Designing a nanobody against an anti-sigma factor antagonist

How does a protein grip a surface that is part oil and part water-loving? On this anti-sigma factor antagonist from Actinomycetota, aliphatic side chains lie among small hydroxyl groups, exposed backbone and charged residues. A binder must cover the greasy parts without leaving polar groups buried and unpartnered.

The target sequence: MEGPQRRHGDSGDSVGELAEGRAAEIVIDTGIEPTGAPLITVSGELDSSNVASLEAAIASITAERPERLVFDLSGLRFMDSAGISALIGATGKVRDVRLREPSQAVRRVIELTGLTGVLPIGP

The starting nanobody: EVQLQASGGGFVQPGGSLRLSCAASGYTFSSNVIGWFRQAPGKEREFVSAINIGRFRRTYYADSVKGRFTISRDNSKNTVYLQMNSLRAEDTATYYCAPLGYFISLIMSGDDDYWGQGTQVTVSS

Here is the predicted structure of the unmutated complex.
């Protein structure tokens, strides 16, 4: 049984439903960048089990109706559809939403599909 | 979970018009942004248009359709429309609608089989 710790890729086994995963961990920090715009820093792994923390931070900041909101994604190792939906949701609440340092996969999808107008990347 | 159904496709001559509909089957809005993608045989999927239905009501268009296509919504019917004018042969494709985040997630994961049903638009003389 020399297999790596990511065991049991055997999906036919009922044990695989849950025995080896760890809950996704996320850290959300809020702040103000030097220009005065709100900054949300997201670190770790973002999925449906923890996206509510991000949604709460967005809701709190957008209640003050800022003109700009920056997401620092440099520490974000994984994001699923729940995370993407939360970011897109912010674009309906804030005129200028900006993503900093998204993962290569997220950047590539946005640039290749022509969605840079929806989720702008940059400083 | 909201199911979005694309409809209104058909056969039209170049220069003609069609109006596509994207209707939700429930009362729950699943996202602030509803988008259209299309795919022609042998080609990669292409973003077409999106509409943000939040406080800042914004529309987005791919350069290839700007000025010819108009996206709109009717919140009373929970429906998004794509009006396509001045159609060209290169607009021939299957058109799909869904929340934009759903499309992005599928592209990132490579799970192309989950795009759902689309509606066929064929532009030919």
């Amino acid at each position: 049984m020399e297999g790596p710790q990511r065991r049991h890729g055997d999906s036919g086994d009922s044990v695989g439903e849950l025995a080896e995963g760890r809950a996704a961990e996320i850290v959300i920090d809020t702040g103000i960048e030097p220009t005065g715009a709100p900054l949300i820093t997201v670190s770790g792994e973002l999925d449906s089990s923890n996206v509510a923390s991000l949604e709460a931070a967005i809701a709190s900041i957008t209640a003050e109706r800022p003109e700009r909101l920056v997401f620092d994604l440099s520490g974000l190792r994984f994001m699923d559809s729940a995370g993407i939906s939360a970011l897109i949701g912010a674009t309906g609440k804030v005129r200028d939403v900006r993503l900093r340092e998204p993962s290569q996969a997220v950047r590539r999808v946005i640039e290749l599909t022509g969605l840079t107008g929806v989720l702008p990347i940059g400083p | 979970e909201v199911q979005l159904q694309a409809s209104g496709g058909g056969f039209v001559q170049p220069g003609g018009s069609l109006r596509l509909s994207c209707a939700a089957s429930g009362y729950t809005f699943s996202s602030n942004v509803i988008g259209w993608f299309r795919q022609a045989p042998g080609k990669e999927r292409e973003f077409v248009s999106a509409i943000n239905i939040g406080r800042f009501r914004r529309t987005y268009y791919a350069d290839s359709v700007k000025g010819r296509f108009t996206i709109s919504r009717d919140n009373s019917k929970n429906t998004v429309y794509l009006q396509m004018n001045s159609l060209r042969a290169e607009d021939t494709a299957t058109y799909y609608c869904a929340p934009l985040g759903y499309f992005i997630s599928l592209i990132m994961s490579g799970d192309d089989d989950y795009w759902g049903q689309g509606t066929q638009v064929t532009v030919s003389s």

All structures and outcomes here are computed, and none comes from an experiment. Numbering runs sequentially along each chain, without an antibody scheme. Mutations are always in the binder, and each candidate is made from, and compared with, the current lead, initially the starting nanobody.

1. What does Ile104→Thr do in CDR3, where isoleucine rests against the target's Ile84 and Leu115? By the model, the candidate is about as likely to bind, and is not kept. Threonine holds both contacts and adds the target's Thr113, while the binder's Met108 loses Ile84. A smaller branched side chain seems to be tolerated here.

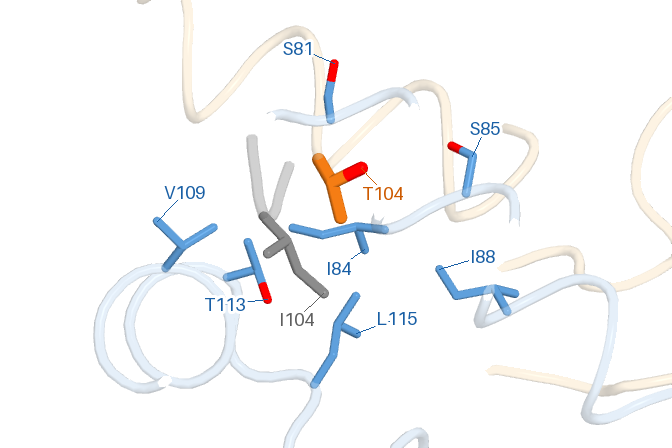
Ile104→Thr near the target's Ile84, Thr113 and Leu115, with the old side chain gray, the new one orange and target residues blue. Each close-up shows one of several predicted models, with close polar atoms joined by dashes; a bond that most other predictions lack is treated as absent in the text.

2. What about Gly54→Pro in CDR2, with Ser105→Asp and Ile107→Glu in CDR3? The old residues respectively graze the target's Gly92, touch Ser81, and lie against Val109 and Thr113. Binding becomes less likely, by the model, and the trio is dropped. No reliable pose emerges. A carboxylate beside Val109 could be costly, but the three effects cannot be separated.

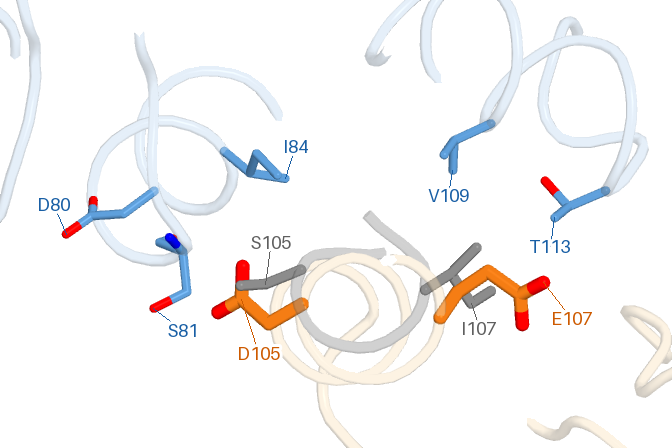
Ser105→Asp and Ile107→Glu, laid onto the earlier pose, near the target's Ser81, Val109 and Thr113.

3. And Ile104→Val, which removes one carbon from the side chain touching the target's Ile84 and Leu115? This candidate is more likely to bind, by the model, and becomes the current lead. Valine keeps Ile84 and trades Leu115 for Ser81 and Thr113, while the binder's Arg58 stops packing against the target's Arg95. Valine resembles threonine in shape but lacks its hydroxyl, so the spot probably prefers something both compact and nonpolar.

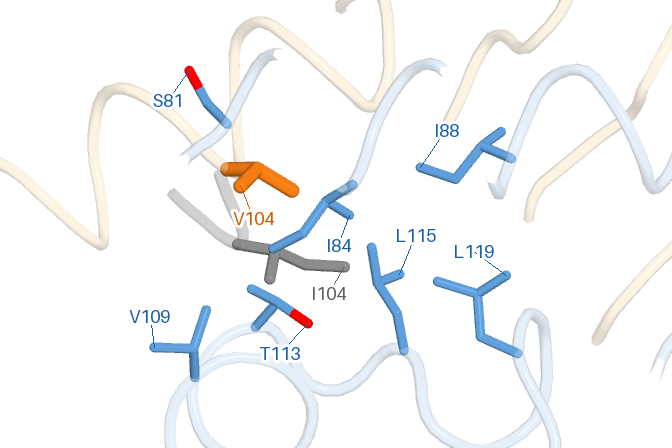
Ile104→Val among the target's Ser81, Ile84, Thr113 and Leu115.

4. Does Gly54→Thr matter, given that glycine only brushes the target's Gly92? The model finds binding about equally likely, so the current lead stands. Threonine settles against Gly92, as does the binder's Asn32, while its Asn52 exchanges that contact for a hydrogen bond to the target's Thr91 backbone. There appears to be room here, but little to gain.

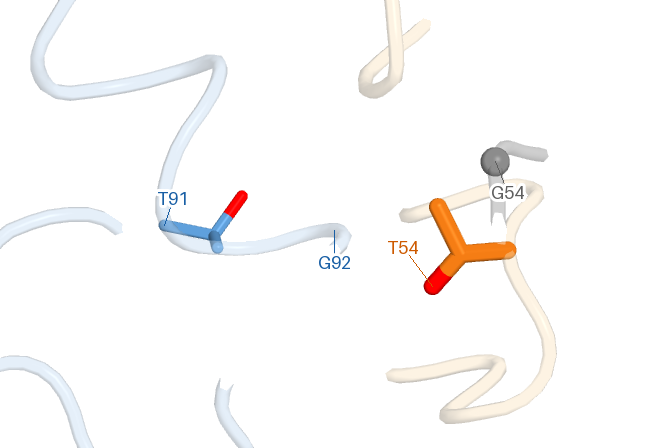
Gly54→Thr beside the target's Thr91 and Gly92.

5. What happens with Leu100→Arg in CDR3, where leucine meets the target's Ile88, Leu115 and Val118? The candidate is less likely to bind, by the model, and is set aside. The pose shifts, with arginine hydrogen-bonding to the target's Ser85 and touching Ile88 and Gly89, but leaving Leu115 and Val118. The binder's Met108 also loses its contacts. New hydrogen bonds apparently fail to repay the lost nonpolar packing.

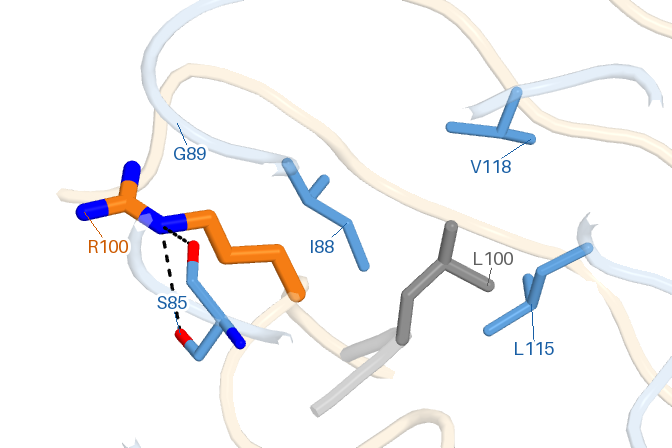
Leu100→Arg with the target's Ser85, Ile88, Leu115 and Val118.

6. How does Met108→Leu fare in CDR3, where methionine lies across the target's Asp80, Ser81 and Val109? The modelled likelihood of binding is essentially unchanged, and methionine stays. Leucine retains Ser81 and Val109 but not Asp80, which suggests that similar nonpolar bulk is enough.

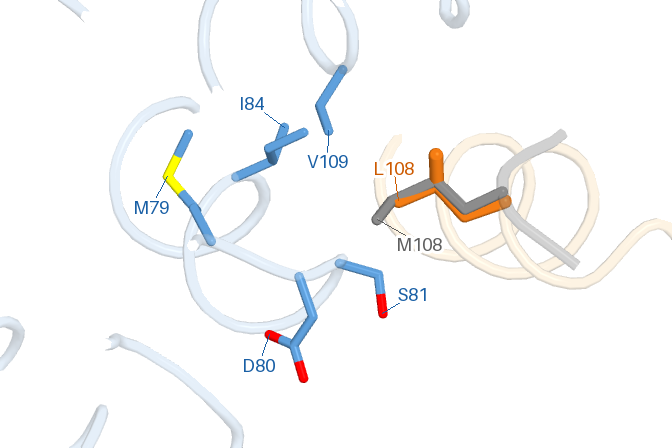
Met108→Leu near the target's Asp80, Ser81 and Val109.

7. Suppose we combine Gly54→Ala, Leu100→Pro and Gly101→Ser? The glycines skim the target's Gly92 and Ser85, respectively, and leucine covers Ile88, Leu115 and Val118. By the model, this combination is less likely to bind, and it is discarded. Alanine and serine make fuller contact with those same neighbors, but proline misses Val118, and the binder's framework Phe47 loses the target's Leu115. Thinner cover of the nonpolar patch is a plausible cause, though no mutation is isolated.

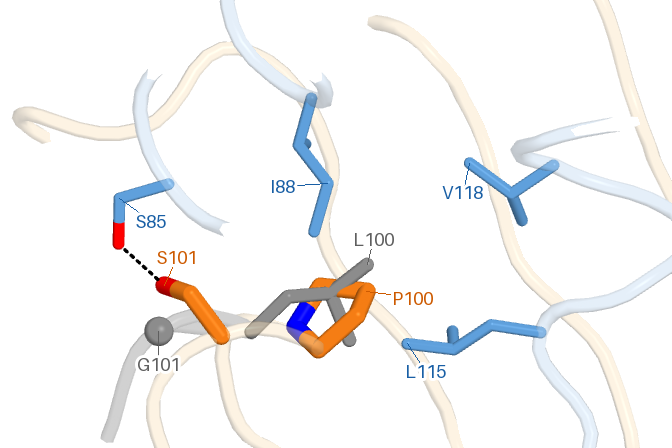
Leu100→Pro and Gly101→Ser near the target's Ser85, Ile88, Leu115 and Val118.

8. What follows from Phe56→Met and Arg58→Ser in CDR2, together with Leu100→Pro? Phenylalanine lies along the target's Gly92 to Arg95, with a backbone hydrogen bond to Gly92; arginine bonds to the Arg95 backbone; leucine sits on the nonpolar patch. Binding is far less likely, by the model, so none is kept. The complex has no dependable pose, perhaps because two parts of the interface are disturbed at once.

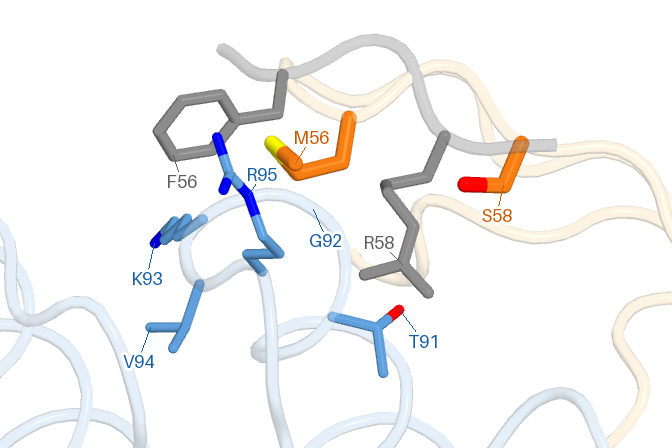
Phe56→Met and Arg58→Ser beside the target's stretch from Thr91 to Arg95.

9. What does Met108→Arg bring to a position touching the target's Asp80, Ser81 and Val109? The model rates this candidate far less likely to bind, and the current lead remains. It yields no trustworthy pose. One might expect a salt bridge to Asp80, but placing a bulky charged group by Val109 probably costs more than that could return.

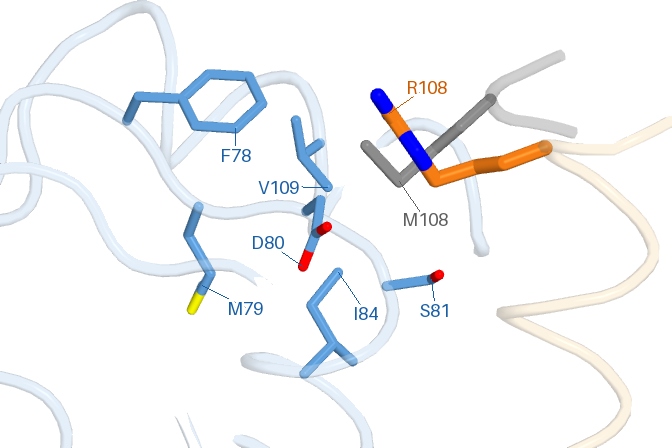
Met108→Arg near the target's Asp80, Ser81 and Val109.

10. How about Ser105→Gly, now that this serine only just reaches the target's Ser81? The candidate is neither more nor less likely to bind, by the model, and serine is retained. Glycine is equally peripheral, although the binder's Arg55 gains a hydrogen bond to the target's Lys93 backbone. The serine side chain seems to contribute little.

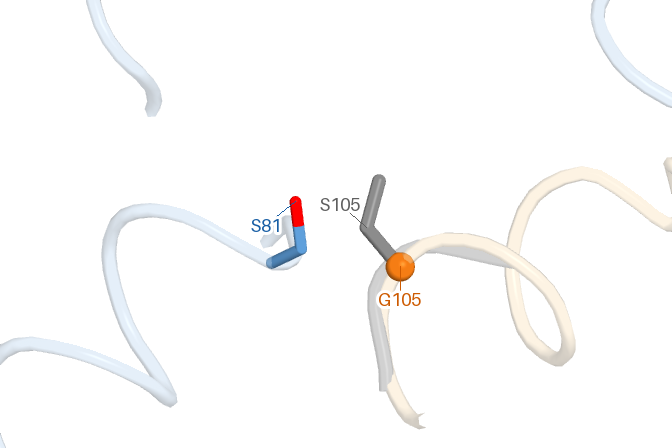
Ser105→Gly by the target's Ser81, with the old binder laid onto the new pose.

11. What comes of Phe56→Tyr, Arg58→Asn and Gly101→Glu together? Phenylalanine lines the target's Gly92 to Arg95, arginine bonds to the Arg95 backbone, and glycine grazes Ser85. Binding is more likely, by the model, and all three enter the current lead. Tyrosine gives up Gly92 but keeps Lys93, Val94 and Arg95; asparagine preserves the bond to Arg95; glutamate rests on Ser85. The binder's framework Phe37 and Phe47 gain the target's Leu115 and Val118, respectively, and its Asn52 bonds to the Thr91 backbone. Removing a positive charge beside Arg95 may help, as may the added packing, but the credit belongs to the set.

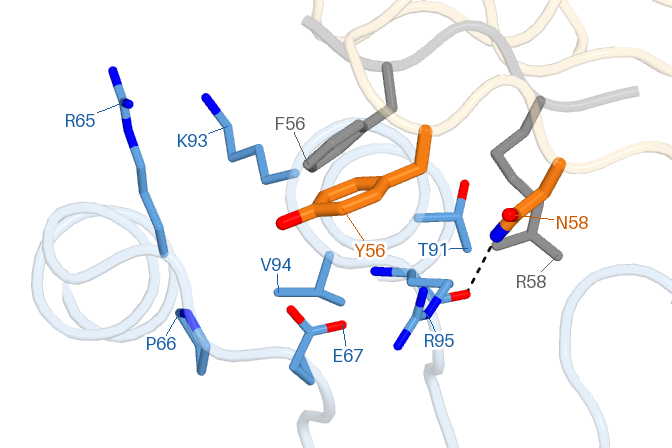
Phe56→Tyr and Arg58→Asn near the target's Lys93, Val94 and Arg95.

12. What is the effect of Asn52→Ser in CDR2, where asparagine hydrogen-bonds to the target's Thr91 backbone? By the model, the candidate is more likely to bind, and it takes over as the current lead. Serine scarcely reaches Thr91 and Gly92, and the binder's Asn58 loses its bond to the target's Arg95 backbone. These contacts do not explain the gain; a smaller residue may simply let the loop settle more easily.

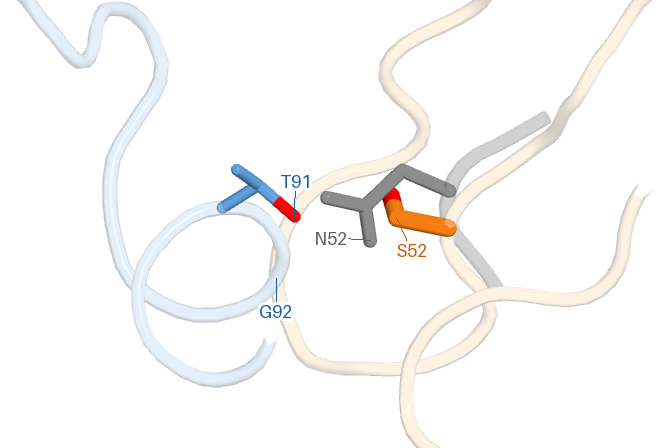
Asn52→Ser beside the target's Thr91 and Gly92.

13. Where do Leu100→Gly, Glu101→His and Met108→Val take us? Leucine covers the target's Ile88, Leu115 and Val118, glutamate touches Ser85 and Ile88, and methionine spans Asp80, Ser81, Ile84 and Val109. The result is much less likely to bind, by the model, and is abandoned. Glycine only brushes Ser85 and Ile88, histidine's backbone bonds to Ser85, and valine makes no lasting contact. Shrinking two nonpolar side chains probably hollows out the interface, though the blame cannot be divided.

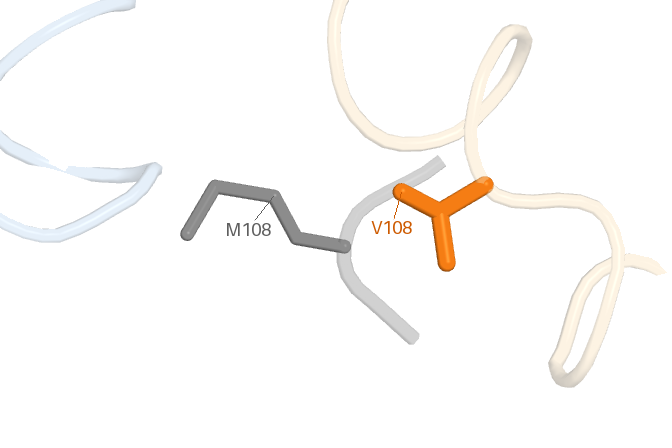
Met108→Val, with the old binder laid onto the new pose and no target residue close enough to draw.

14. What does an aromatic ring, through Leu100→Phe, do against the target's Ile88, Leu115 and Val118? It makes binding far less likely, by the model, so leucine stays. Phenylalanine keeps Ile88 and Leu115 but misses Val118, while the binder's Tyr56 and Asn58 come away from the target's Arg95. Being nonpolar appears insufficient: the rigid ring may fit poorly and displace distant contacts.

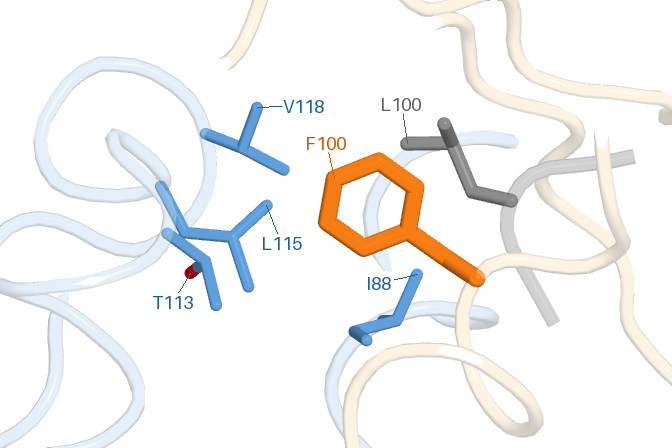
Leu100→Phe among the target's Ile88, Leu115 and Val118.

15. And if Ser52→Leu, Tyr56→His and Ile107→Arg arrive together? Serine skims the target's Thr91 and Gly92, tyrosine lies along Lys93 to Arg95, and isoleucine meets Leu112 and Thr113. The model judges binding much less likely, and the current lead is unchanged. No convincing pose forms. Crowding at binder position 52 or charge at 107 could contribute, but neither is tested alone.

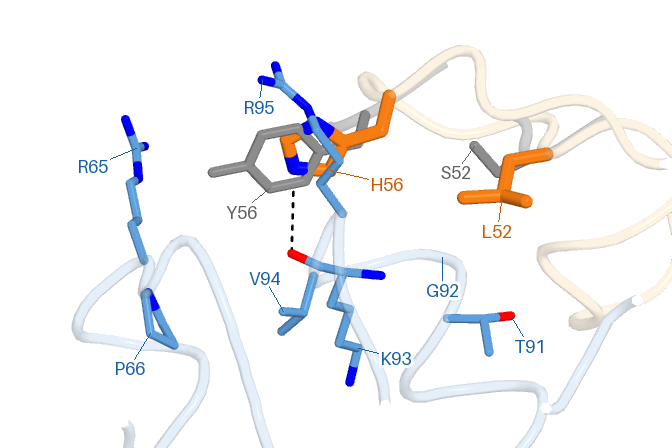
Tyr56→His and Ser52→Leu near the target's stretch from Thr91 to Arg95.

16. What about Ile107→His by itself, where isoleucine leans on the target's Leu112 and Thr113? This candidate is less likely to bind, by the model, and is not adopted. Histidine replaces that packing with a hydrogen bond to the Leu112 backbone, and the binder's Phe37 loses the target's Leu115. Nonpolar contact seems worth more here than the added bond.

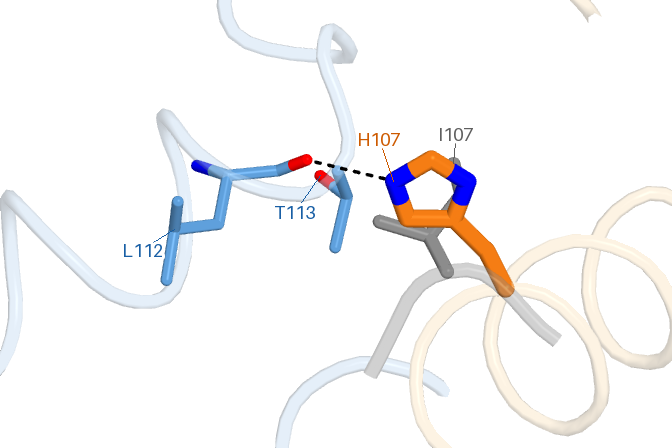
Ile107→His beside the target's Leu112 and Thr113.

The best design overall is candidate 12, carrying Asn52→Ser, Phe56→Tyr, Arg58→Asn, Gly101→Glu and Ile104→Val. By the model, it is far more likely to bind than the starting nanobody, and its interface is predicted with confidence.

Its sequence: EVQLQASGGGFVQPGGSLRLSCAASGYTFSSNVIGWFRQAPGKEREFVSAISIGRYRNTYYADSVKGRFTISRDNSKNTVYLQMNSLRAEDTATYYCAPLEYFVSLIMSGDDDYWGQGTQVTVSS

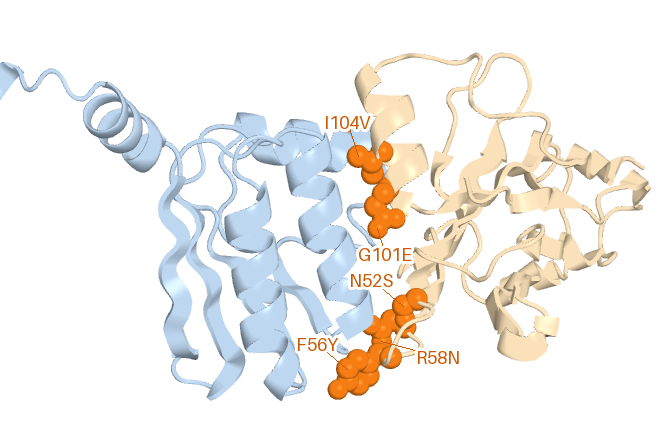
The whole final complex, with the target pale blue, the binder pale orange and the side chains that differ from the start as orange spheres.

So what does this target want? The predictions favor nonpolar side chains of well-matched size in the binder's CDR3. Leucine at 100 covers the target's Ile88, Leu115 and Val118, a patch it shares with the binder's Val33, Phe37, Phe47 and Tyr60. Compact valine suits 104 against the target's Ile84, isoleucine suits 107 against Leu112 and Thr113, and methionine or leucine suits 108 against Ser81 and Val109.

In CDR2, the predictions favor a small serine at 52. Tyrosine at 56, lying along the target's Lys93 to Arg95, and asparagine at 58, bonding to the Thr91 and Val94 backbone in the final model, are supported only as a set with the binder's Glu101. Binder positions 54 and 105 show little to gain. The changes to avoid are arginine at 100 or 108, phenylalanine at 100 and histidine at 107, and, more generally, giving up well-fitted nonpolar packing for a hydrogen bond.